# Mutations in a minibinder against a cytochrome P460 domain-containing protein

The binder covered a surface of strands and neighbouring loops on a cytochrome P460 domain-containing protein from Pseudomonadota. This surface mixed exposed leucines with serines, arginines and accessible backbone. All structures were modelled, and each gain, loss or lack of change in binding was a computed verdict rather than a measurement.

Target sequence: MSKAAWFLALTLIASAAVAGDERIAFPSDYKSTFTNYLNLDRIQNEDQIIHLFANDTAIEAAQAGRELPNGSVLVGEIYAARKDENGKVQKSSLGLRIRDKLAAVAVMQKGENWGAAMPEDLRNGDWDFAIFSPEGKRLEKDLNACRQCHAPLAGTQHLFSLEHLAR

Starting binder, a helical design of 82 residues: QSVEEKRRKVLEMLLEDMKLNILDEEEEKYFKEVKEEIKEKFENFIKSPNSKDNFEGFLDFLRKYYPIQSTEKVKKLLEELQ

The two are predicted to dock like this:
Amino acid sequence: MSKAAWFLALTLIASAAVAGDERIAFPSDYKSTFTNYLNLDRIQNEDQIIHLFANDTAIEAAQAGRELPNGSVLVGEIYAARKDENGKVQKSSLGLRIRDKLAAVAVMQKGENWGAAMPEDLRNGDWDFAIFSPEGKRLEKDLNACRQCHAPLAGTQHLFSLEHLAR
Amino acid sequence: QSVEEKRRKVLEMLLEDMKLNILDEEEEKYFKEVKEEIKEKFENFIKSPNSKDNFEGFLDFLRKYYPIQSTEKVKKLLEELQ
């Protein structure tokens, strides 16, 4: 007497916890589809350079003087600055740092009600943050440092670069 | 050194900064394409270098291809020669 046992695999679809960075996909085409709107020697780190990109959604709203809507995406390419043999940051004739390796790709994205589950002191309206390797692999970083640094900037939509987006 | 020679030195400093910042073949190709256009716009600018409209036009052109921090350095250096 053979018994046919049908194995039923019960698939549990867990609701995604609000974890911040998991809602943000790596925007793999950003170099060709976003606008590079600002490159600067990073104020927060003397050994770094940041190149900033924004999607059309963000650019169009900023140029119109409007609040950046849900679906706005900003990308920060974080580069090491090139150093000489003595470990000193090299400068061009313009007195600017010179890019070495890409170290990380930081992403800010605005989504509907993304701030609702955030503790108030970590809330940046509906913006959230993710960080990726140069190859697009999600990095396990303490994103609360990003949230804390941007949170006081409510007057400029939690952005350091808002005026440059509007150009 | 004449004022025109000093202006041309500022262009050389900009092109050096751009060249030093090349990290791959795609960026090198872009630089070679943009370099000649920057040189052309610069030559047109220095035909009337004290015209405010010419100066701002050149800076607006640079901002399109070379983001704001380097353009502000170039602006400052060229203003000292006005």

Each round mutated the best design so far, called the parent sequence, and was compared with it. All mutations were in the binder.

## Round 1: Leu14 to Trp and Leu20 to Gln

In helix 1, Leu14 grazed target Leu94, while Leu20 lay against target Ser92 and Ile98 and hydrogen-bonded through its backbone to Arg82. The variant was predicted to bind more weakly. Trp14 packed on Leu94, and Gln20 bonded to the target's Ser93 backbone but lost Ile98 and Arg82. A polar amide may have been a poor replacement for leucine beside Ile98.

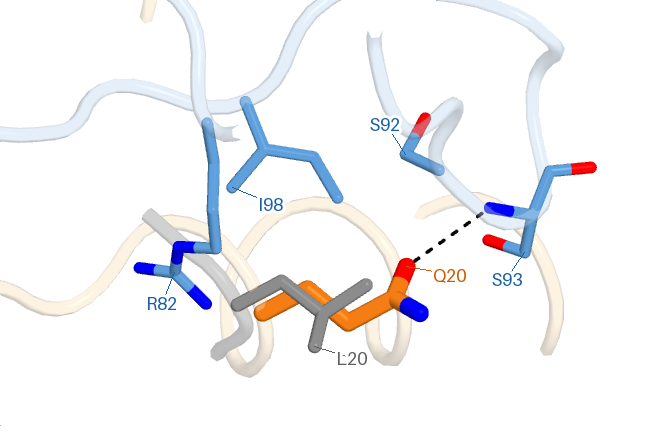
Binder Leu20 to Gln near target Arg82, Ser92, Ser93 and Ile98, with the old side chain gray, the new one orange and target residues blue. Here and below, any dashes link polar atoms that lie close in one sampled model; a bond that most other predictions lack is treated as absent in the text.

## Round 2: Leu23 to Ile and Leu77 to Val

Leu23, in a loop, rested on target Tyr79, Arg99 and Asp100, and Leu77 in helix 4 only brushed target Leu94. This pair came out far behind in the prediction. Ile23 lost Asp100, Val77 had no lasting target contact, and binder Pro67 left target Leu38. These modest changes did not readily explain so large a drop.

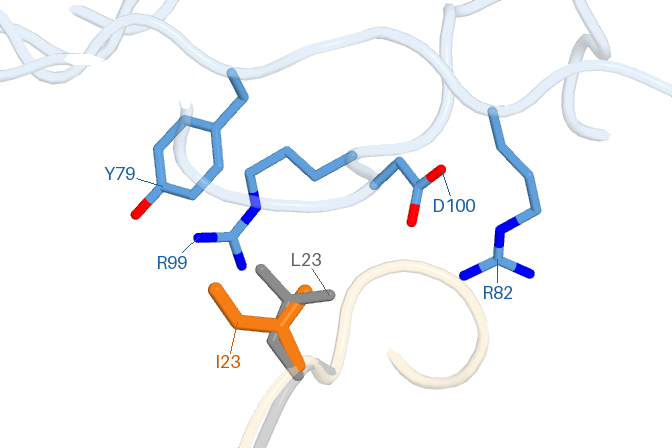
Binder Leu23 to Ile beside target Tyr79, Arg82, Arg99 and Asp100.

## Round 3: Met13 to Tyr and Leu77 to Phe

Met13 in helix 1 packed on target Ser93 and Leu94, the latter also grazed by Leu77. Predicted binding was essentially unchanged, and the parent sequence was kept. Tyr13 retained both partners and Phe77 settled against Leu94, suggesting room for aromatic rings without a net benefit.

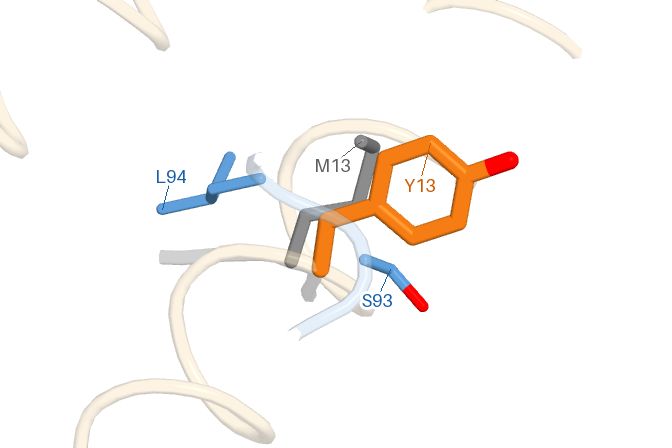
Binder Met13 to Tyr beside target Ser93 and Leu94.

## Round 4: Leu14 to Trp and Glu27 to Trp

Leu14 sat just within reach of target Leu94, and Glu27 in helix 2 formed a salt bridge with target Arg99. The mutations were predicted to impair binding severely. Trp14 still only grazed Leu94, Trp27 found no stable partner, and binder Pro67 lost target Leu38. Removal of the salt bridge was a plausible cause, although Trp14 had now appeared in two setbacks.

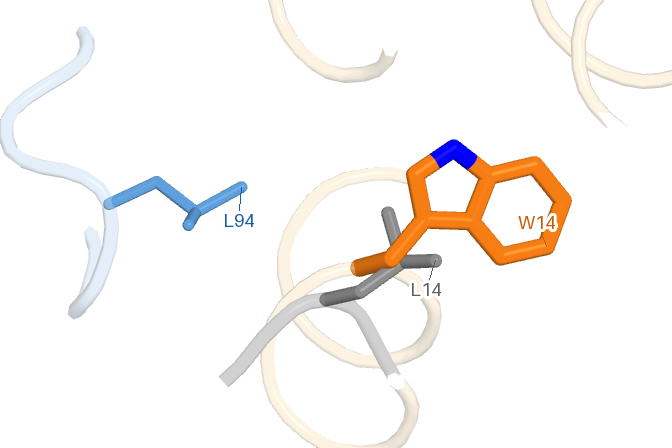
Binder Leu14 to Trp beside target Leu94.

## Round 5: Leu23 to Glu and Pro67 to Phe

Leu23 touched target Tyr79, Arg99 and Asp100, while Pro67, in the loop before helix 4, lay on target Leu38 and Asn39. Weaker binding was predicted. Glu23 kept only Arg99, and Phe67 made no persistent target contact. Proline's rigid ring may have held its loop against the target strand.

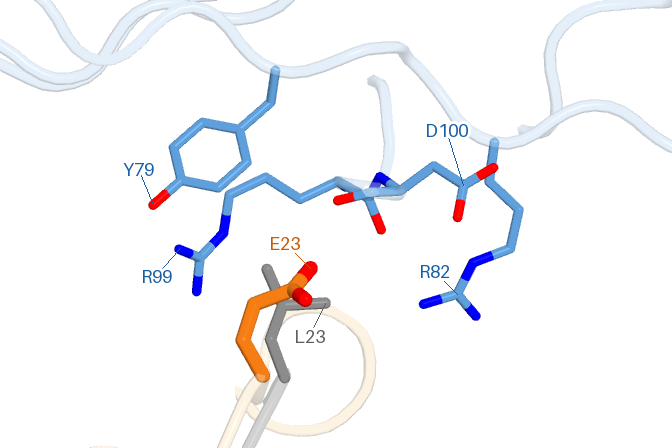
Binder Leu23 to Glu beside target Tyr79, Arg82, Arg99 and Asp100.

## Round 6: Asp17 to His and Glu27 to Asp

Asp17 in helix 1 hydrogen-bonded to target Ser92 and packed on it and Leu94; Glu27 paired with target Arg99. The variant was predicted to bind more tightly and became the parent sequence. His17 kept those contacts and also reached target Leu96, and Asp27 preserved the salt bridge, though binder Lys73 left Leu94. An imidazole ring probably suited the leucines better than a carboxylate, but neither mutation was tested alone.

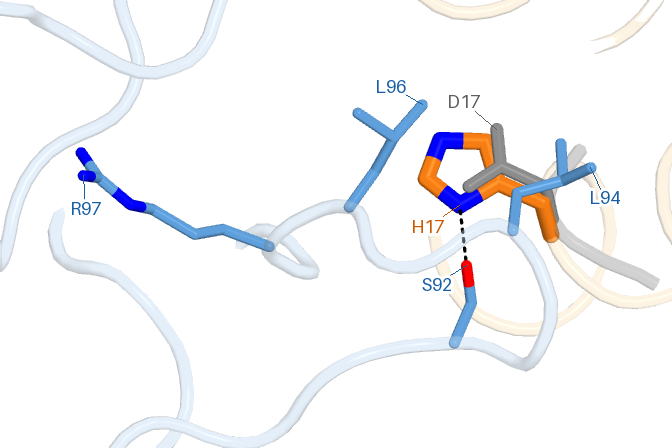
Binder Asp17 to His beside target Ser92, Leu94, Leu96 and Arg97.

## Round 7: Leu23 to Ala and Ile68 to Met

Leu23 lay on target Tyr79, Arg99 and Asp100, and the loop residue Ile68 on target Leu38 and His164. The prediction put this design behind. Ala23 scarcely reached Arg99, and Met68 moved to target Asn39. Binder Pro67 and Gln69 lost packing on target Asn39 and Asp41, respectively, while binder Glu72 gained a salt bridge with target Arg167. Alanine was perhaps too small to cover its site.

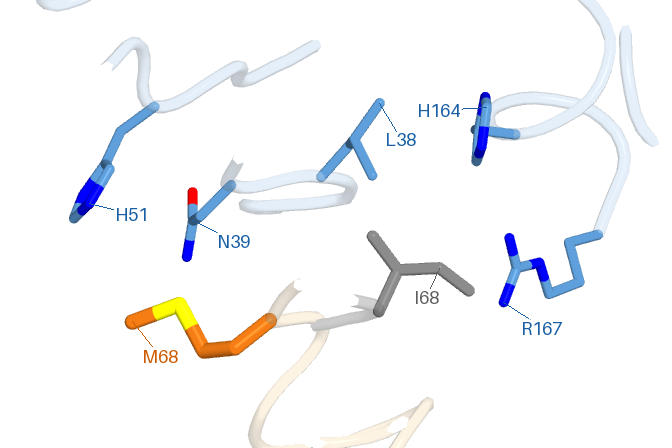
Binder Ile68 to Met near target Leu38, Asn39, His51, His164 and Arg167.

## Round 8: Gln69 to Ser and Val74 to Ala

In helix 4, Gln69 packed on target Leu40, Asp41 and Leu96 and bonded to the Asp41 backbone; Val74 had no regular target contact in this parent sequence. The pair was predicted to impair binding. Ser69 touched Leu40 and made a backbone-to-backbone bond with target Asn39, but seemed too short to reach Asp41 and Leu96. Ala74 remained off the target.

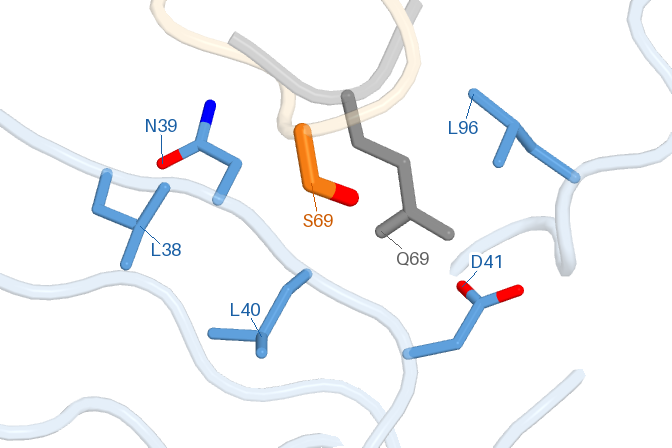
Binder Gln69 to Ser near target Leu38, Asn39, Leu40, Asp41 and Leu96.

## Round 9: Met13 to Glu and Asp27 to Glu

Met13 rested on target Ser93 and Leu94, and Asp27 paired with target Arg99. The variant came out behind in the prediction. Both positions kept their partners, while binder Lys73 shifted from target Leu96 to Leu94. A charge against Leu94 may have been costly, or the shorter acid may have fitted better at position 27.

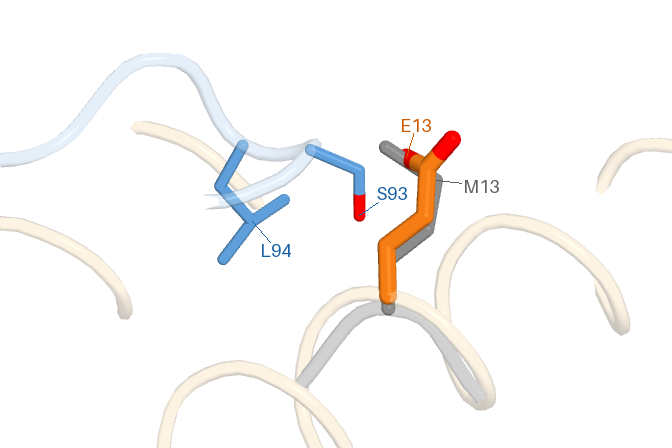
Binder Met13 to Glu beside target Ser93 and Leu94.

## Round 10: Leu23 to Phe and Ile68 to Met

Leu23 contacted target Tyr79, Arg99 and Asp100, and Ile68 target Leu38 and His164. This combination was predicted to bind more weakly. Phe23 lay on target Asp100 and Lys101, away from Tyr79 and Arg99, possibly because its ring fitted poorly there. Met68 again moved to target Asn39, with the same packing losses at binder Pro67 and Gln69.

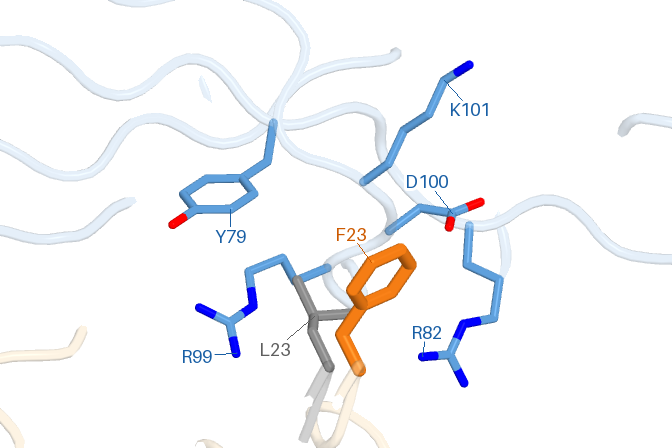
Binder Leu23 to Phe near target Tyr79, Arg82, Arg99, Asp100 and Lys101.

## Round 11: Arg63 to Trp and Ile68 to Asp

Arg63 in helix 3 lay against the like-charged target Arg167, and Ile68 packed on target Leu38 and His164. The mutations were predicted to improve binding, and both were carried forward. Trp63 packed on Leu38 and Arg167. Asp68 moved to target Asn39, and binder Pro67 and Gln69 lost the same packing as with Met68. Tryptophan plausibly relieved charge repulsion and took over the covering of Leu38, though its effect was not isolated.

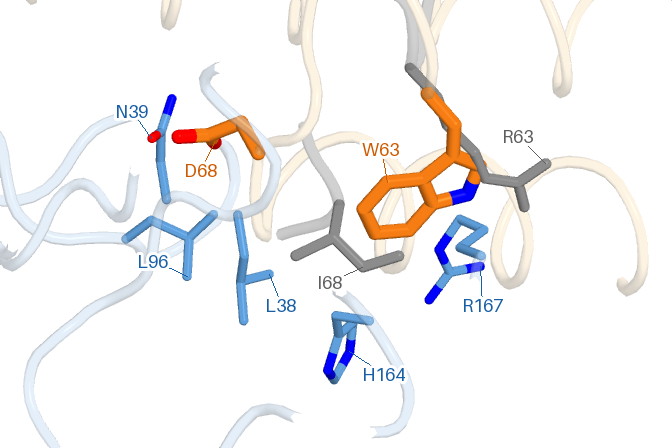
Binder Ile68 to Asp and Arg63 to Trp near target Leu38, Asn39, Leu96, His164 and Arg167.

## Round 12: Glu16 to Ile and Asn21 to Gln

In helix 1, Glu16 hydrogen-bonded to target Ser93, while Asn21 packed on target Ile98 and bonded with Arg99. The design came out about level in the prediction and was not adopted. Ile16 lost steady contact with the target, whereas Gln21 kept its partners and added a bond to the target's Arg97 backbone. The changes may have cancelled, or both mattered little.

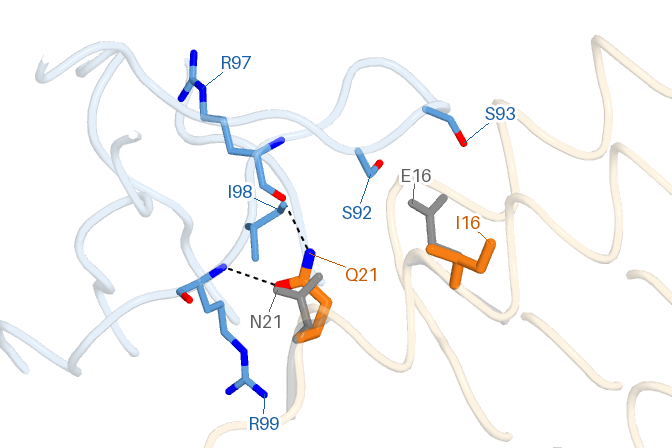
Binder Asn21 to Gln and Glu16 to Ile near target Ser92, Ser93, Arg97, Ile98 and Arg99.

## Round 13: Leu23 to Gln and Asp68 to Asn

Leu23 now packed on target Tyr79 and Arg99, and Asp68 on target Asn39. No clear change in binding was predicted, so the parent sequence stayed. Gln23 lost Tyr79 but kept Arg99 and bonded to the target's Asp100 backbone, perhaps in compensation. Asn68 remained on Asn39, suggesting that charge was not essential at position 68.

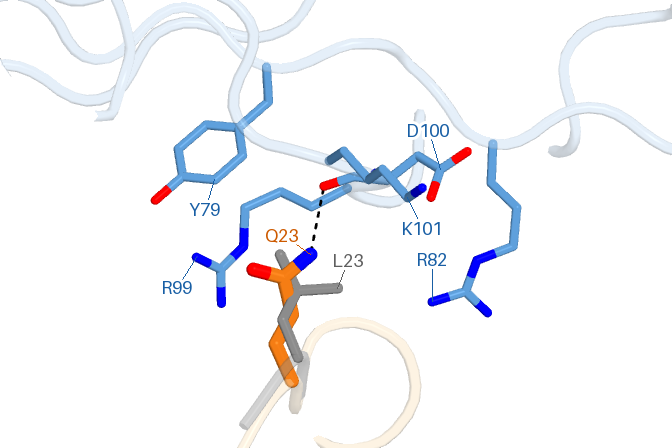
Binder Leu23 to Gln near target Tyr79, Arg82, Arg99, Asp100 and Lys101.

## Round 14: His17 to Thr and Asp27 to Trp

His17 bonded to target Ser92 and packed on it, Leu94 and Leu96; Asp27 held the salt bridge to target Arg99. The pair was predicted to impair binding. Thr17 fell short of Leu96, and Trp27 made no lasting contact. Binder Leu20 lost its bond to target Arg82, and binder Leu23 left Tyr79 and Arg99. These losses apparently outweighed new contacts of binder Trp63 with target His164 and binder Gln69 with target Asp41.

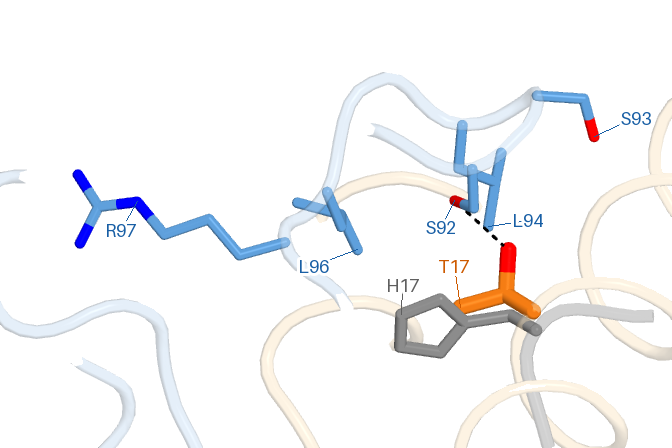
Binder His17 to Thr near target Ser92, Ser93, Leu94, Leu96 and Arg97.

## Round 15: Leu20 to Trp and Gln69 to Tyr

Leu20 contacted target Arg82, Ser92 and Ile98, while Gln69 bonded to the target backbone at Asn39 and Asp41 and packed on Leu40 and Leu96. The variant was predicted to bind more weakly. Trp20 lost Ser92, Tyr69 traded all of glutamine's partners for target Leu94, and binder Glu16 lost its bond to the target's Ser93 backbone. The large rings probably fitted these sites poorly.

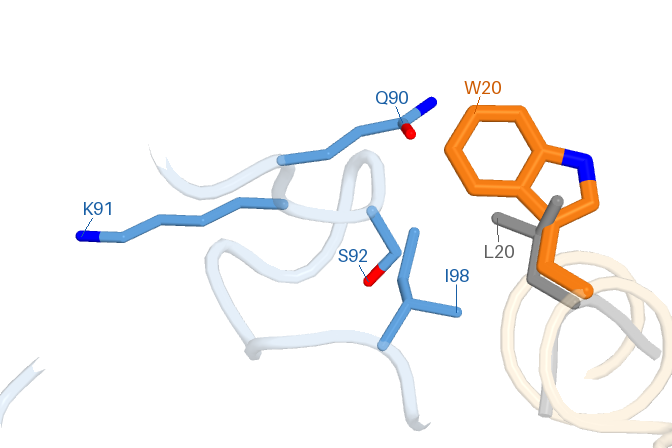
Binder Leu20 to Trp near target Gln90, Lys91, Ser92 and Ile98.

## The resulting design

The best design, from round 11, carried Asp17 to His, Glu27 to Asp, Arg63 to Trp and Ile68 to Asp. It came out far ahead of the starting binder in the prediction, with a confidently modelled interface.

Final sequence: QSVEEKRRKVLEMLLEHMKLNILDEEDEKYFKEVKEEIKEKFENFIKSPNSKDNFEGFLDFLWKYYPDQSTEKVKKLLEELQ

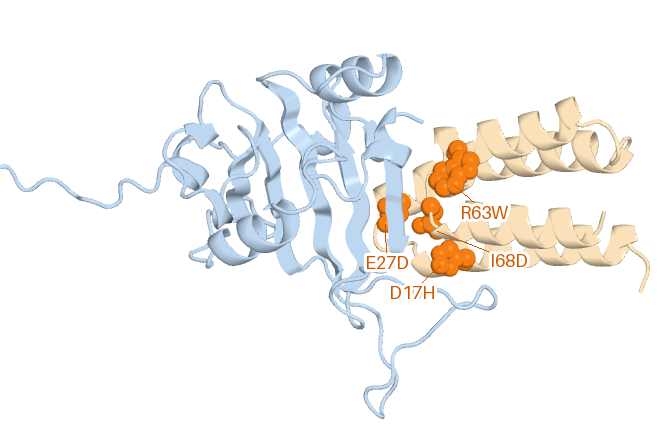
The whole final complex, with the target pale blue, the binder pale orange and side chains that differ from the start as orange spheres.

## What the predictions favored

Because mutations came in pairs, preferences at single positions remained inferences. On the target loop from Ser92 to Arg99, the predictions favored an uncharged packing residue at binder position 13 (Met or Tyr), His17 to bond with Ser92 while covering Leu94 and Leu96, and Leu20 against Ile98. Around target Arg99 they favored an amide at binder position 21, Leu or Gln at 23, and an acid at 27, possibly best as Asp.

Along the target strand from Asn36 to Asp41, they favored binder Pro67, Asp or Asn at 68, and Gln69 for its reach to Asp41 and Leu96, with Trp63 against target Leu38 and Arg167.

The predictions argued against a positive charge facing target Arg167, a carboxylate against target Leu94, and removal of the salt bridge to target Arg99. Added bulk was no general remedy: every design with Trp at binder position 14, 20 or 27, Phe at 23 or 67, or Tyr at 69 was predicted to bind more weakly.